# Tuning a nanobody against a bacterial aminomethyltransferase

The target was aminomethyltransferase from Tissierellia bacterium.

Target sequence: MAQKSGGLKRKIVGFELLDKRISRHGYEVYSENEKIGIVTTGYQSPTLQKSIGLALIDAQYAALGNEIYIDIRNKKVPAKIVSRSFYKK

Starting nanobody, numbered sequentially along the chain: EVQLVESGGGVVQPGGSLRLSCAASGSISSAEFMAWYRQAPGKQRELVALIDADGDTDSADSVKGRFTISRVNAKDTVYLQMNSLRPEDTALYYCYMIRFVGDDEHDYWGQGTLVTVSS

Backbone model:
Amino acid sequence: MAQKSGGLKRKIVGFELLDKRISRHGYEVYSENEKIGIVTTGYQSPTLQKSIGLALIDAQYAALGNEIYIDIRNKKVPAKIVSRSFYKK
Amino acid sequence: EVQLVESGGGVVQPGGSLRLSCAASGSISSAEFMAWYRQAPGKQRELVALIDADGDTDSADSVKGRFTISRVNAKDTVYLQMNSLRPEDTALYYCYMIRFVGDDEHDYWGQGTLVTVSS
Repeated sequence: MAQKSGGLKRKIVGFELLDKRISRHGYEVYSENEKIGIVTTGYQSPTLQKSIGLALIDAQYAALGNEIYIDIRNKKVPAKIVSRSFYKK
Repeated sequence: EVQLVESGGGVVQPGGSLRLSCAASGSISSAEFMAWYRQAPGKQRELVALIDADGDTDSADSVKGRFTISRVNAKDTVYLQMNSLRPEDTALYYCYMIRFVGDDEHDYWGQGTLVTVSS
């Protein structure tokens, strides 16, 4: 076991969907065909006029701007990682 | 297997305070996400406040400045301090946790504690 790689394994990130569907807690998050995490909340932002949310994902995929996919009723819907800071207002 | 048990709900007048507790049956030090959600009648369950593994917190705009989440790992307990309660805060409040066993995420829900703000 590689003890020197034992930093934070997962991160909470914000995401925006390019789709009108709303993600919900418990939906799965993918990179290509690999499950990388889980949605913790989702809603339609009236300020941004976009479907947005927060997800807990494997830290290696957490870079801002990365494309991820949310499994919404068996359809993998593209999303873009954004700063979670909108939730801290 | 972890069980979450909420307590501290009750009936309170507007402007009052309550402190919710969520006792875990196991260690929460490895929990990567702990949060309080709530569900009012006829509404979808919504995230109220969260605390991550680093101890950073976030809260929904509707409760910002009024509700504070905290965790005490030594007690395996998460708290929600609710101040300046309003009738629209009436809901069933759920504790939620995600932890990983290896690469597998496991999520756990409590059964909820009812908060009623009556006026």

All structures and binding effects here were computed rather than measured, so they may be mistaken.

## 1. D52E/D56S

The CDR2 mutant D52E/D56S ranked far worse than the starting nanobody, which remained the template. Binder D52 had rested against target I12 and formed a salt bridge with target R84, which binder D56 only grazed. Glutamate kept the charge while adding length, but the mutant had no reliable docked model to show what went amiss.

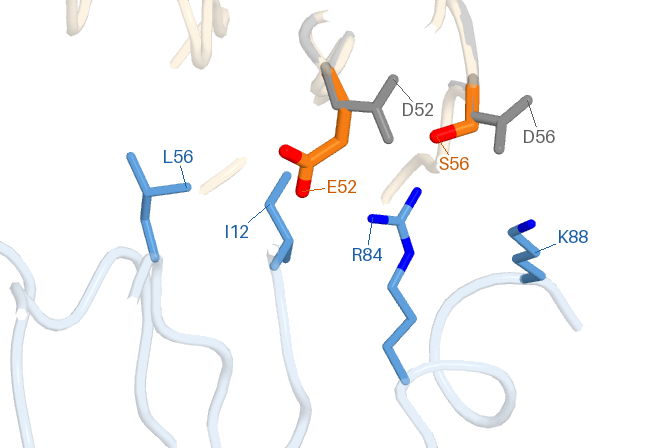
D52E/D56S overlaid on the template's pose near target I12 and R84, with old side chains gray, new ones orange and target residues blue. Throughout, dashed lines are the polar contacts of just the one model drawn; only those that persist from model to model count as bonds in the text.

## 2. D52E/D56S/D58S

Adding a third CDR2 swap, to give D52E/D56S/D58S, was also predicted to diminish binding sharply. Binder D58 had supplied a second salt bridge to target R84. Two negative charges were now gone from that area, though the complex was too uncertain to blame either loss.

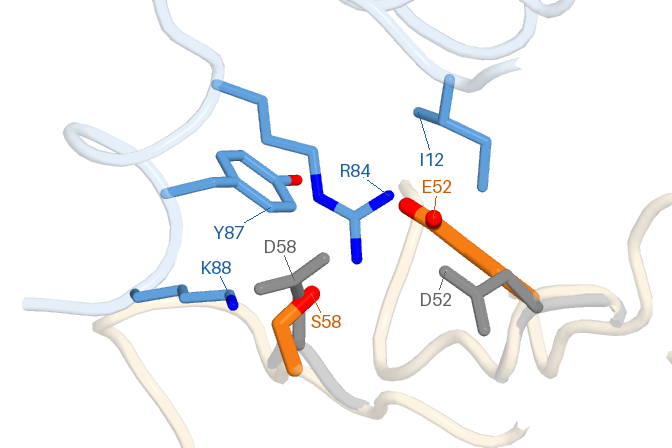
D52E and D58S overlaid on the template's pose near target I12, R84 and Y87.

## 3. L50F/D58S/S59W

L50F/D58S/S59W ranked better and became the template. In CDR2, L50 had only brushed target I12, L54 and R84, whereas F50 packed against all three and Y87. The larger ring plausibly filled a mostly hydrophobic patch that leucine left underused.

Binder S58 held target R84 by a hydrogen bond in place of the salt bridge. Binder W59, whose predecessor had just skimmed target Y87, leaned on K89 and made a backbone-to-backbone hydrogen bond with K88. Elsewhere, the backbone of binder L47 bonded to target Y87, and binder Y37 and D56 met target H25 and K89, respectively. The gain could not be assigned to one swap.

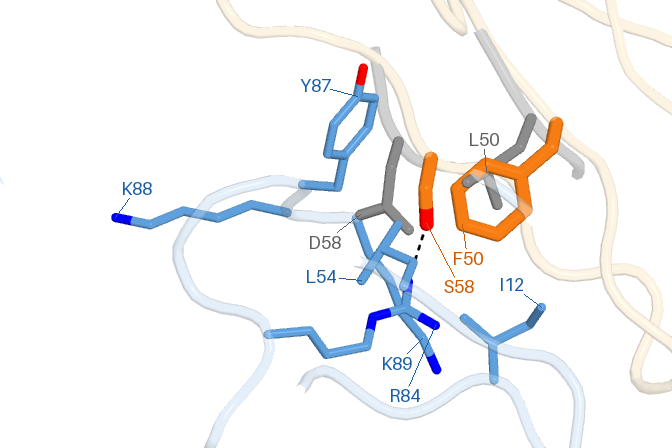
L50F and D58S among target I12, L54, R84 and Y87.

## 4. E32R/G102S

The calculation strongly disfavored E32R/G102S. Both binder positions had engaged target R10, E32 in CDR1 through packing and a salt bridge, and G102 in CDR3 through a backbone hydrogen bond. No dependable pose emerged, but putting one arginine against another was a likely source of repulsion.

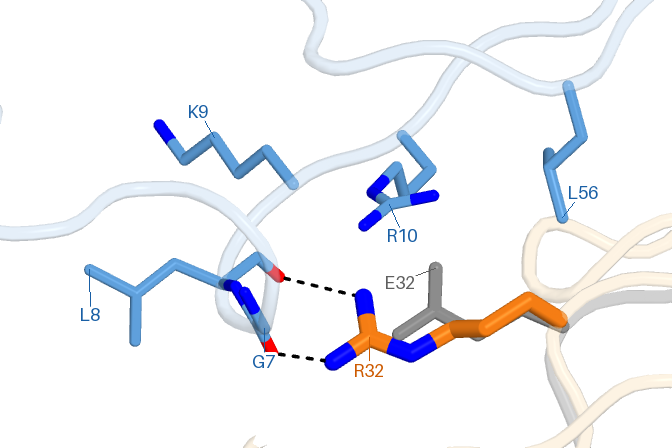
E32R beside target K9 and R10.

## 5. Y96K/F100N/E105D

Predicted binding was greatly reduced by Y96K/F100N/E105D, all in CDR3. Binder Y96 had lightly touched target I38, F100 had covered R10 and L56, and E105 had paired with K35 while sitting near the like-charged E28. The swaps removed two rings and shortened an acid. Lost packing may have mattered, although the mutant could not be placed with confidence.

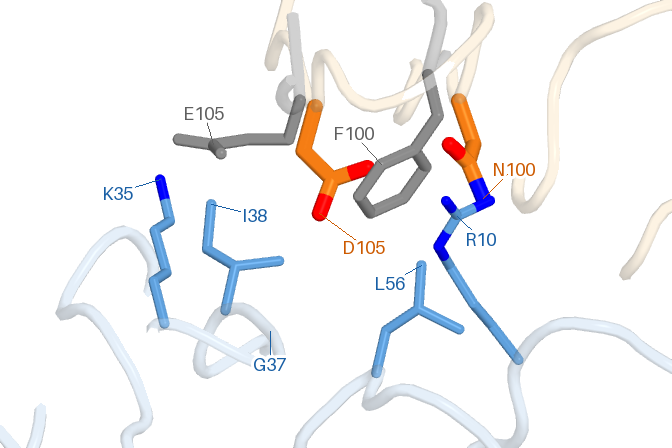
F100N and E105D overlaid on the template's pose near target R10, K35 and L56.

## 6. F33S/D54Y/E105N

F33S/D54Y/E105N ranked much lower than the template. Binder F33 in CDR1 had lain against target I12 and T40, a surface that serine was probably too small to cover. D54Y added bulk to CDR2 beside target L8, and E105N removed the charge facing target K35. Without a trustworthy model, these effects could not be separated.

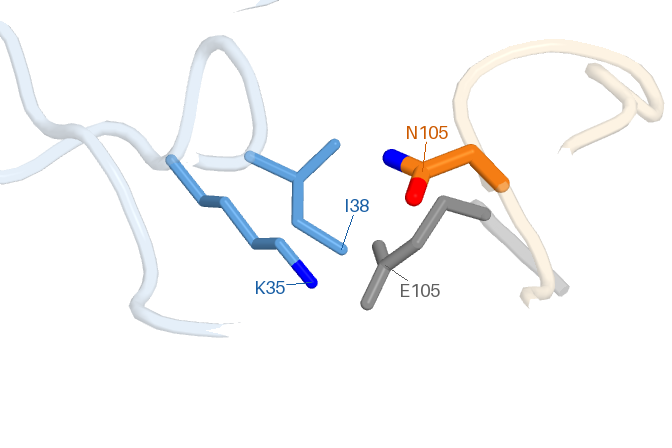
E105N overlaid on the template's pose near target K35 and I38.

## 7. D52E/D56S

Made on the template carrying F50, S58 and W59, D52E/D56S was predicted to boost binding, and both swaps were kept. Binder D52 had only faint contact with target I12 and R84 in this background. The longer E52 packed on I12, hydrogen-bonded to its backbone and formed a salt bridge with R84.

Binder S56 gave up the packing and salt bridge that D56 had with target K89, and binder W59 lost its backbone bond to target K88. Glutamate's reach apparently outweighed those losses. The same pair had fared far worse in the starting nanobody, so its value depended on the surrounding residues.

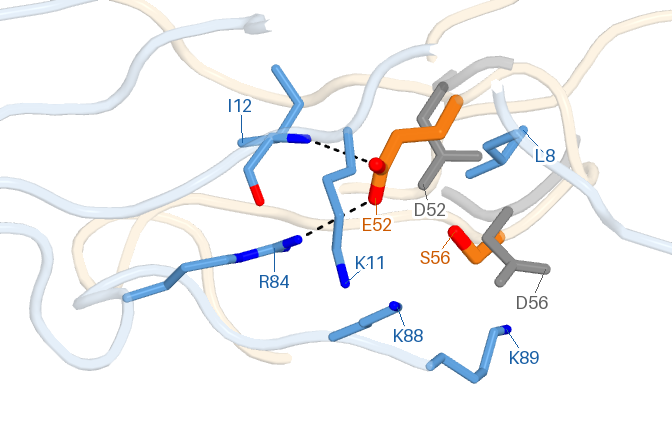
D52E/D56S near target I12, R84, K88 and K89.

## 8. D103E/D107N

With the CDR3 swaps D103E/D107N, predicted binding was improved, and this mutant took over as the template. Binder D103 had formed a salt bridge with target R10 alone, while E103 reached both K9 and R10. Binder residue 107 only grazed target I38 before and after. The extra methylene at 103 was the more obvious explanation, though neither swap was tested alone.

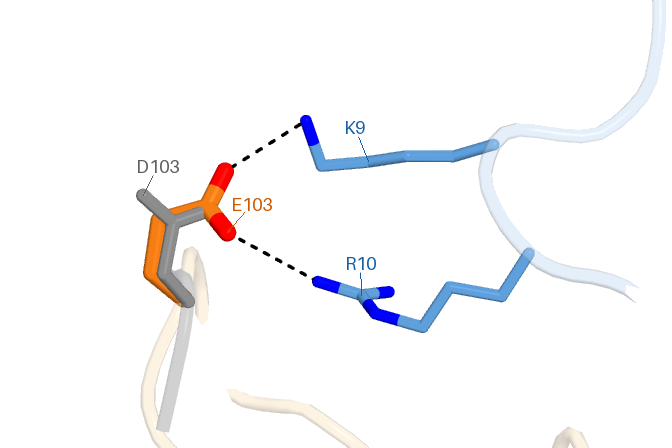
D103E beside target K9 and R10.

## 9. F50L/A53S

F50L/A53S ranked far below the template. It removed the binder ring that had spanned target I12, L54 and Y87, whereas binder A53 had scarcely met target L8. That made position 50 the likelier cause, but no convincing pose was available to confirm it.

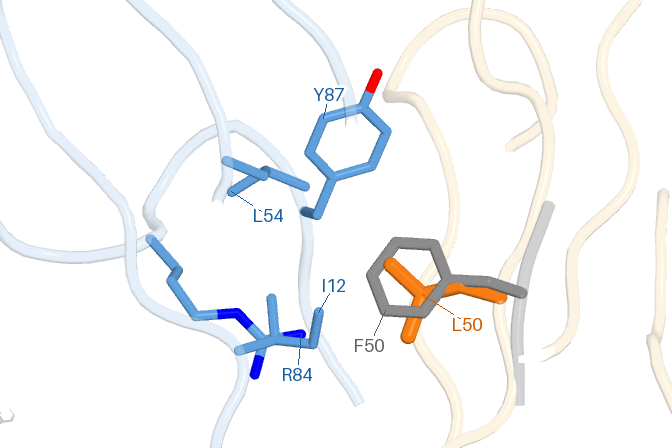
F50L facing target I12, L54 and Y87.

## 10. F50L/W59S/E105D

F50L/W59S/E105D was heavily disfavored by the calculation. Binder L50 only skimmed target I12 and L54 and no longer reached Y87, and binder L47 lost both its packing and its backbone bond to that tyrosine. Position 59 made only light contacts either way. Binder D105 kept the salt bridge to target K35 but stopped packing on I38.

Binder S56 also drew away from target K89, and binder E103 came near the like-charged target E34. New packing between binder F33 and target L56 evidently did not compensate for the looser hold around Y87.

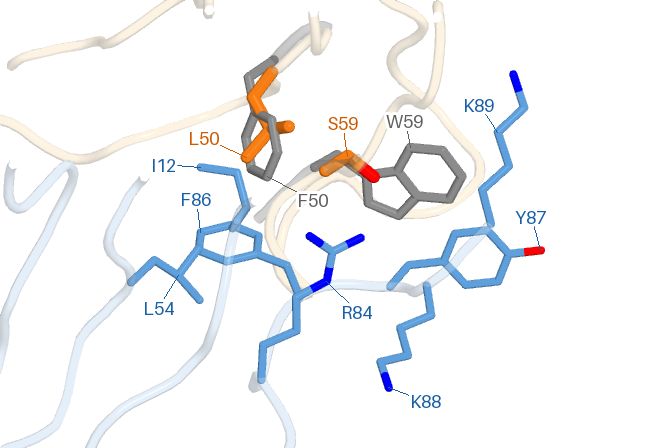
F50L and W59S near target I12, L54, Y87 and K89.

## 11. E52Y/I98F

A steep drop in predicted binding followed E52Y/I98F. Tyrosine could not replace the charge that binder E52 had offered target R84, and phenylalanine may have been too bulky where CDR3 residue I98 had met target L56. Both explanations were tentative, since the docking was unreliable.

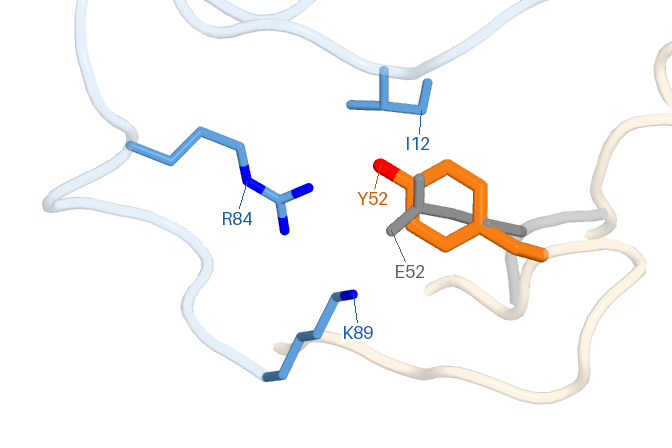
E52Y overlaid on the template's pose near target I12 and R84.

## 12. E32R/S58G

E32R/S58G ranked much worse and gave no credible complex. Binder R32 again put a positive charge where an acid had paired with target R10, and G58 lacked the hydroxyl for a hydrogen bond to target R84. Both mutants containing E32R had fared badly, which was consistent with charge repulsion.

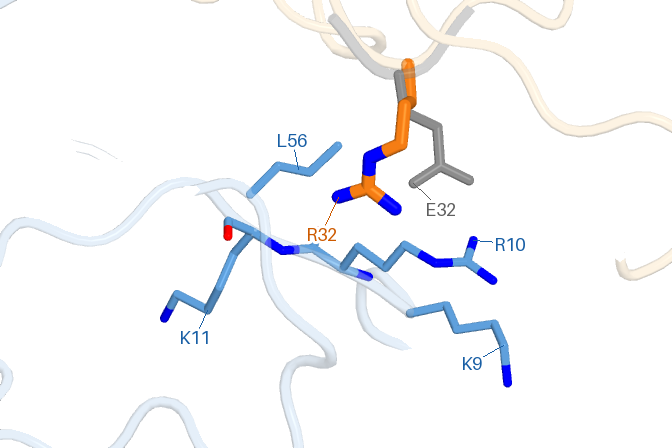
E32R overlaid on the template's pose near target K9 and R10.

## 13. S56D/F100T

S56D/F100T ranked lower, though less drastically, and was not kept. Binder D56 traded packing on target K89 for a salt bridge, but T100 hardly reached target R10, where F100 had packed. R10 also switched its salt bridge from binder E103 to E105. A ring can lie along an arginine side chain, and losing that broad contact may have cost more than the new ion pair returned.

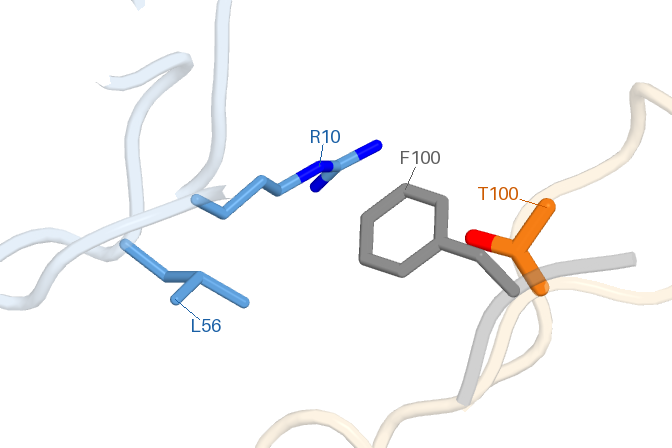
F100T near target R10 and L56.

## 14. F50L/E52D

Restoring two starting residues with F50L/E52D was predicted to diminish binding greatly. Binder F50 and E52 had both packed on target I12, with F50 also covering L54 and Y87, and E52 pairing with R84. The pose was uncertain, but the smaller side chains probably reached this patch less well.

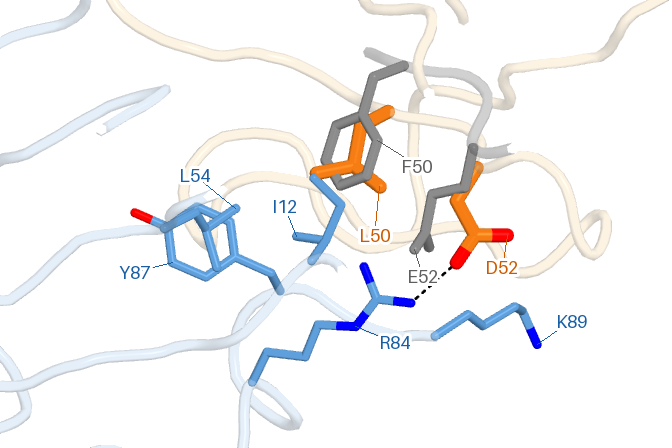
F50L/E52D around target I12, L54, R84 and Y87.

## 15. F50L/F100Y

The calculation placed F50L/F100Y far behind the template, with no firm binding geometry. Binder Y100 retained a ring that could have lain against target R10. Suspicion therefore fell more on leucine at binder position 50, a feature of several other poorly ranked mutants.

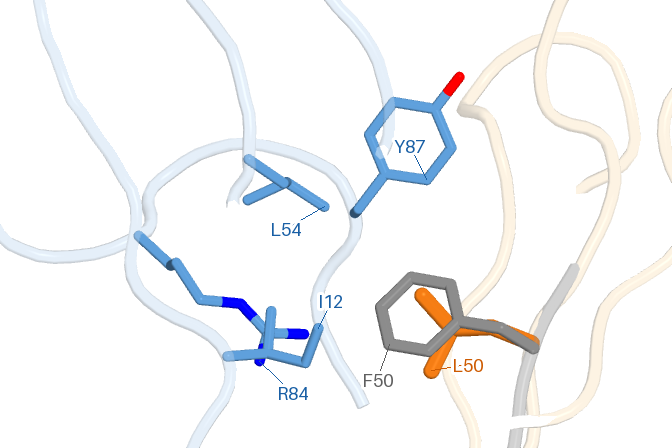
F50L overlaid on the template's pose near target I12, L54 and Y87.

## 16. F50I/F100T

For F50I/F100T, predicted binding was severely reduced. The binder lost one ring facing target I12, L54 and Y87 and another facing R10. F100T had accompanied a milder drop earlier, hinting that branched isoleucine was a poor substitute at 50, although the complex was not modelled confidently.

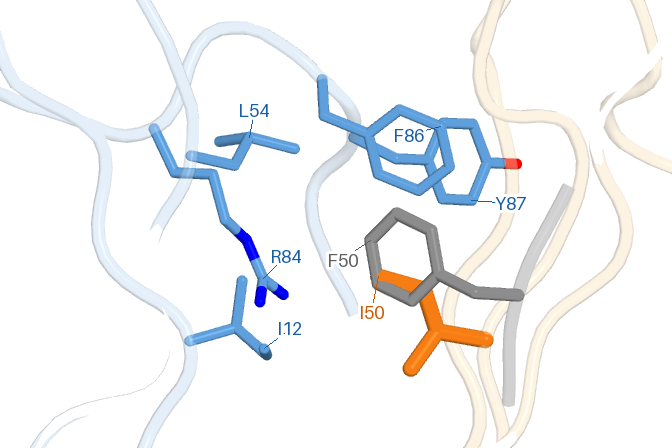
F50I among target I12, L54 and Y87.

## 17. S58E/I98H

S58E/I98H ranked far lower. Binder E58 might have paired with target R84 in place of serine's hydrogen bond, but binder E52 already supplied an acid there. I98H put a polar ring against the hydrophobic target L56. No reliable structure showed which swap was responsible.

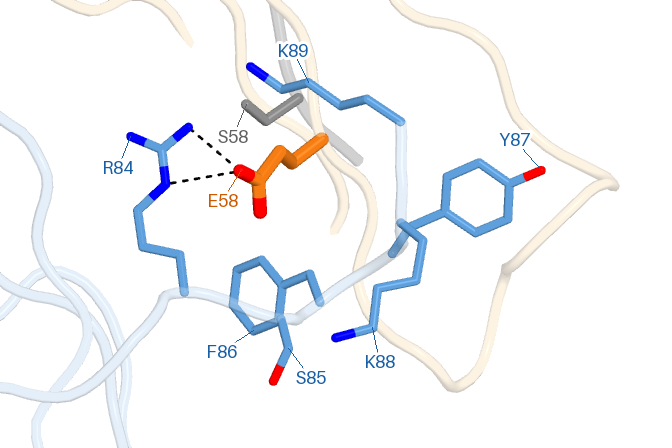
S58E near target R84, Y87 and K88.

## 18. F50M/T57W/F100Y

F50M/T57W/F100Y was strongly disfavored as well. Binder M50 preserved packing on target I12 and L54 but missed Y87. In CDR2, W57 only brushed target K88 and K89, adding little over threonine, while binder Y100 still lay against target R10.

Binder W59 gained packing and a backbone bond with target K88. However, binder E32 lost its salt bridge to target R10, and framework residues Q44 and R45 lost contact with target R24 and H25. These scattered losses suggested a subtle shift across the interface.

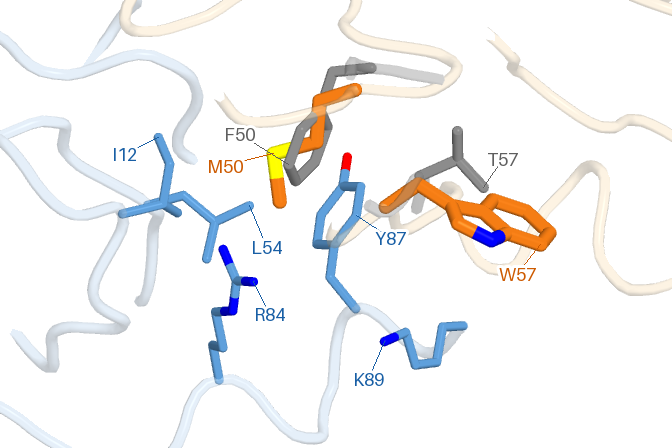
F50M and T57W near target I12, L54, Y87 and K89.

## The resulting design and the target's preferences

The best design was mutant 8, carrying L50F/D52E/D56S/D58S/S59W/D103E/D107N. It ranked far better than the starting nanobody and had a confidently predicted interface.

Final sequence: EVQLVESGGGVVQPGGSLRLSCAASGSISSAEFMAWYRQAPGKQRELVAFIEADGSTSWADSVKGRFTISRVNAKDTVYLQMNSLRPEDTALYYCYMIRFVGEDEHNYWGQGTLVTVSS

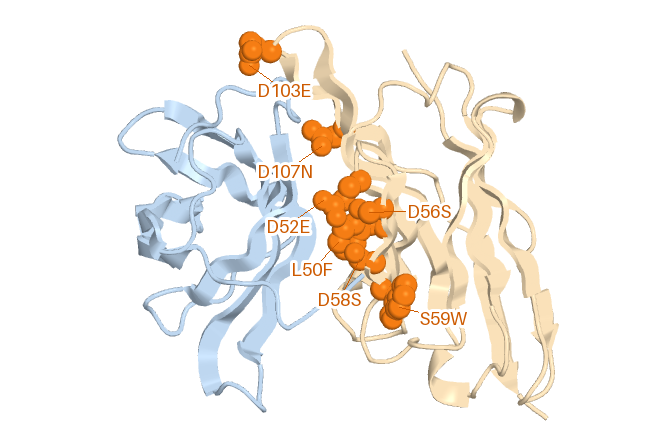
The final complex, with the target pale blue, the binder pale orange and side chains that differ from the start as orange spheres.

The predictions favored a hydrophobic center flanked by acids. Binder position 50 did best as phenylalanine, spanning target I12, L54 and Y87. Binder F33 covered target I12 and T40, I98 met L56, and F100 lay against R10. The framework contributed too, with binder L47 on target T41 and Y87, Y37 on H25 and T40, and Q44, R45 and W109 around R24 and H25.

Glutamate suited the target's basic residues: binder E32 paired with R10, E103 with K9 and R10, E105 with K35 and, once its neighbors had changed, E52 with R84. More negative charge was not always favored, since the best design had serines at 56 and 58.

The calculations argued against aliphatic residues at binder position 50, arginine at 32, small polar residues at 33 or 100, and rings at 52 or 98. Every mutant combined several swaps, so these preferences remained inferences.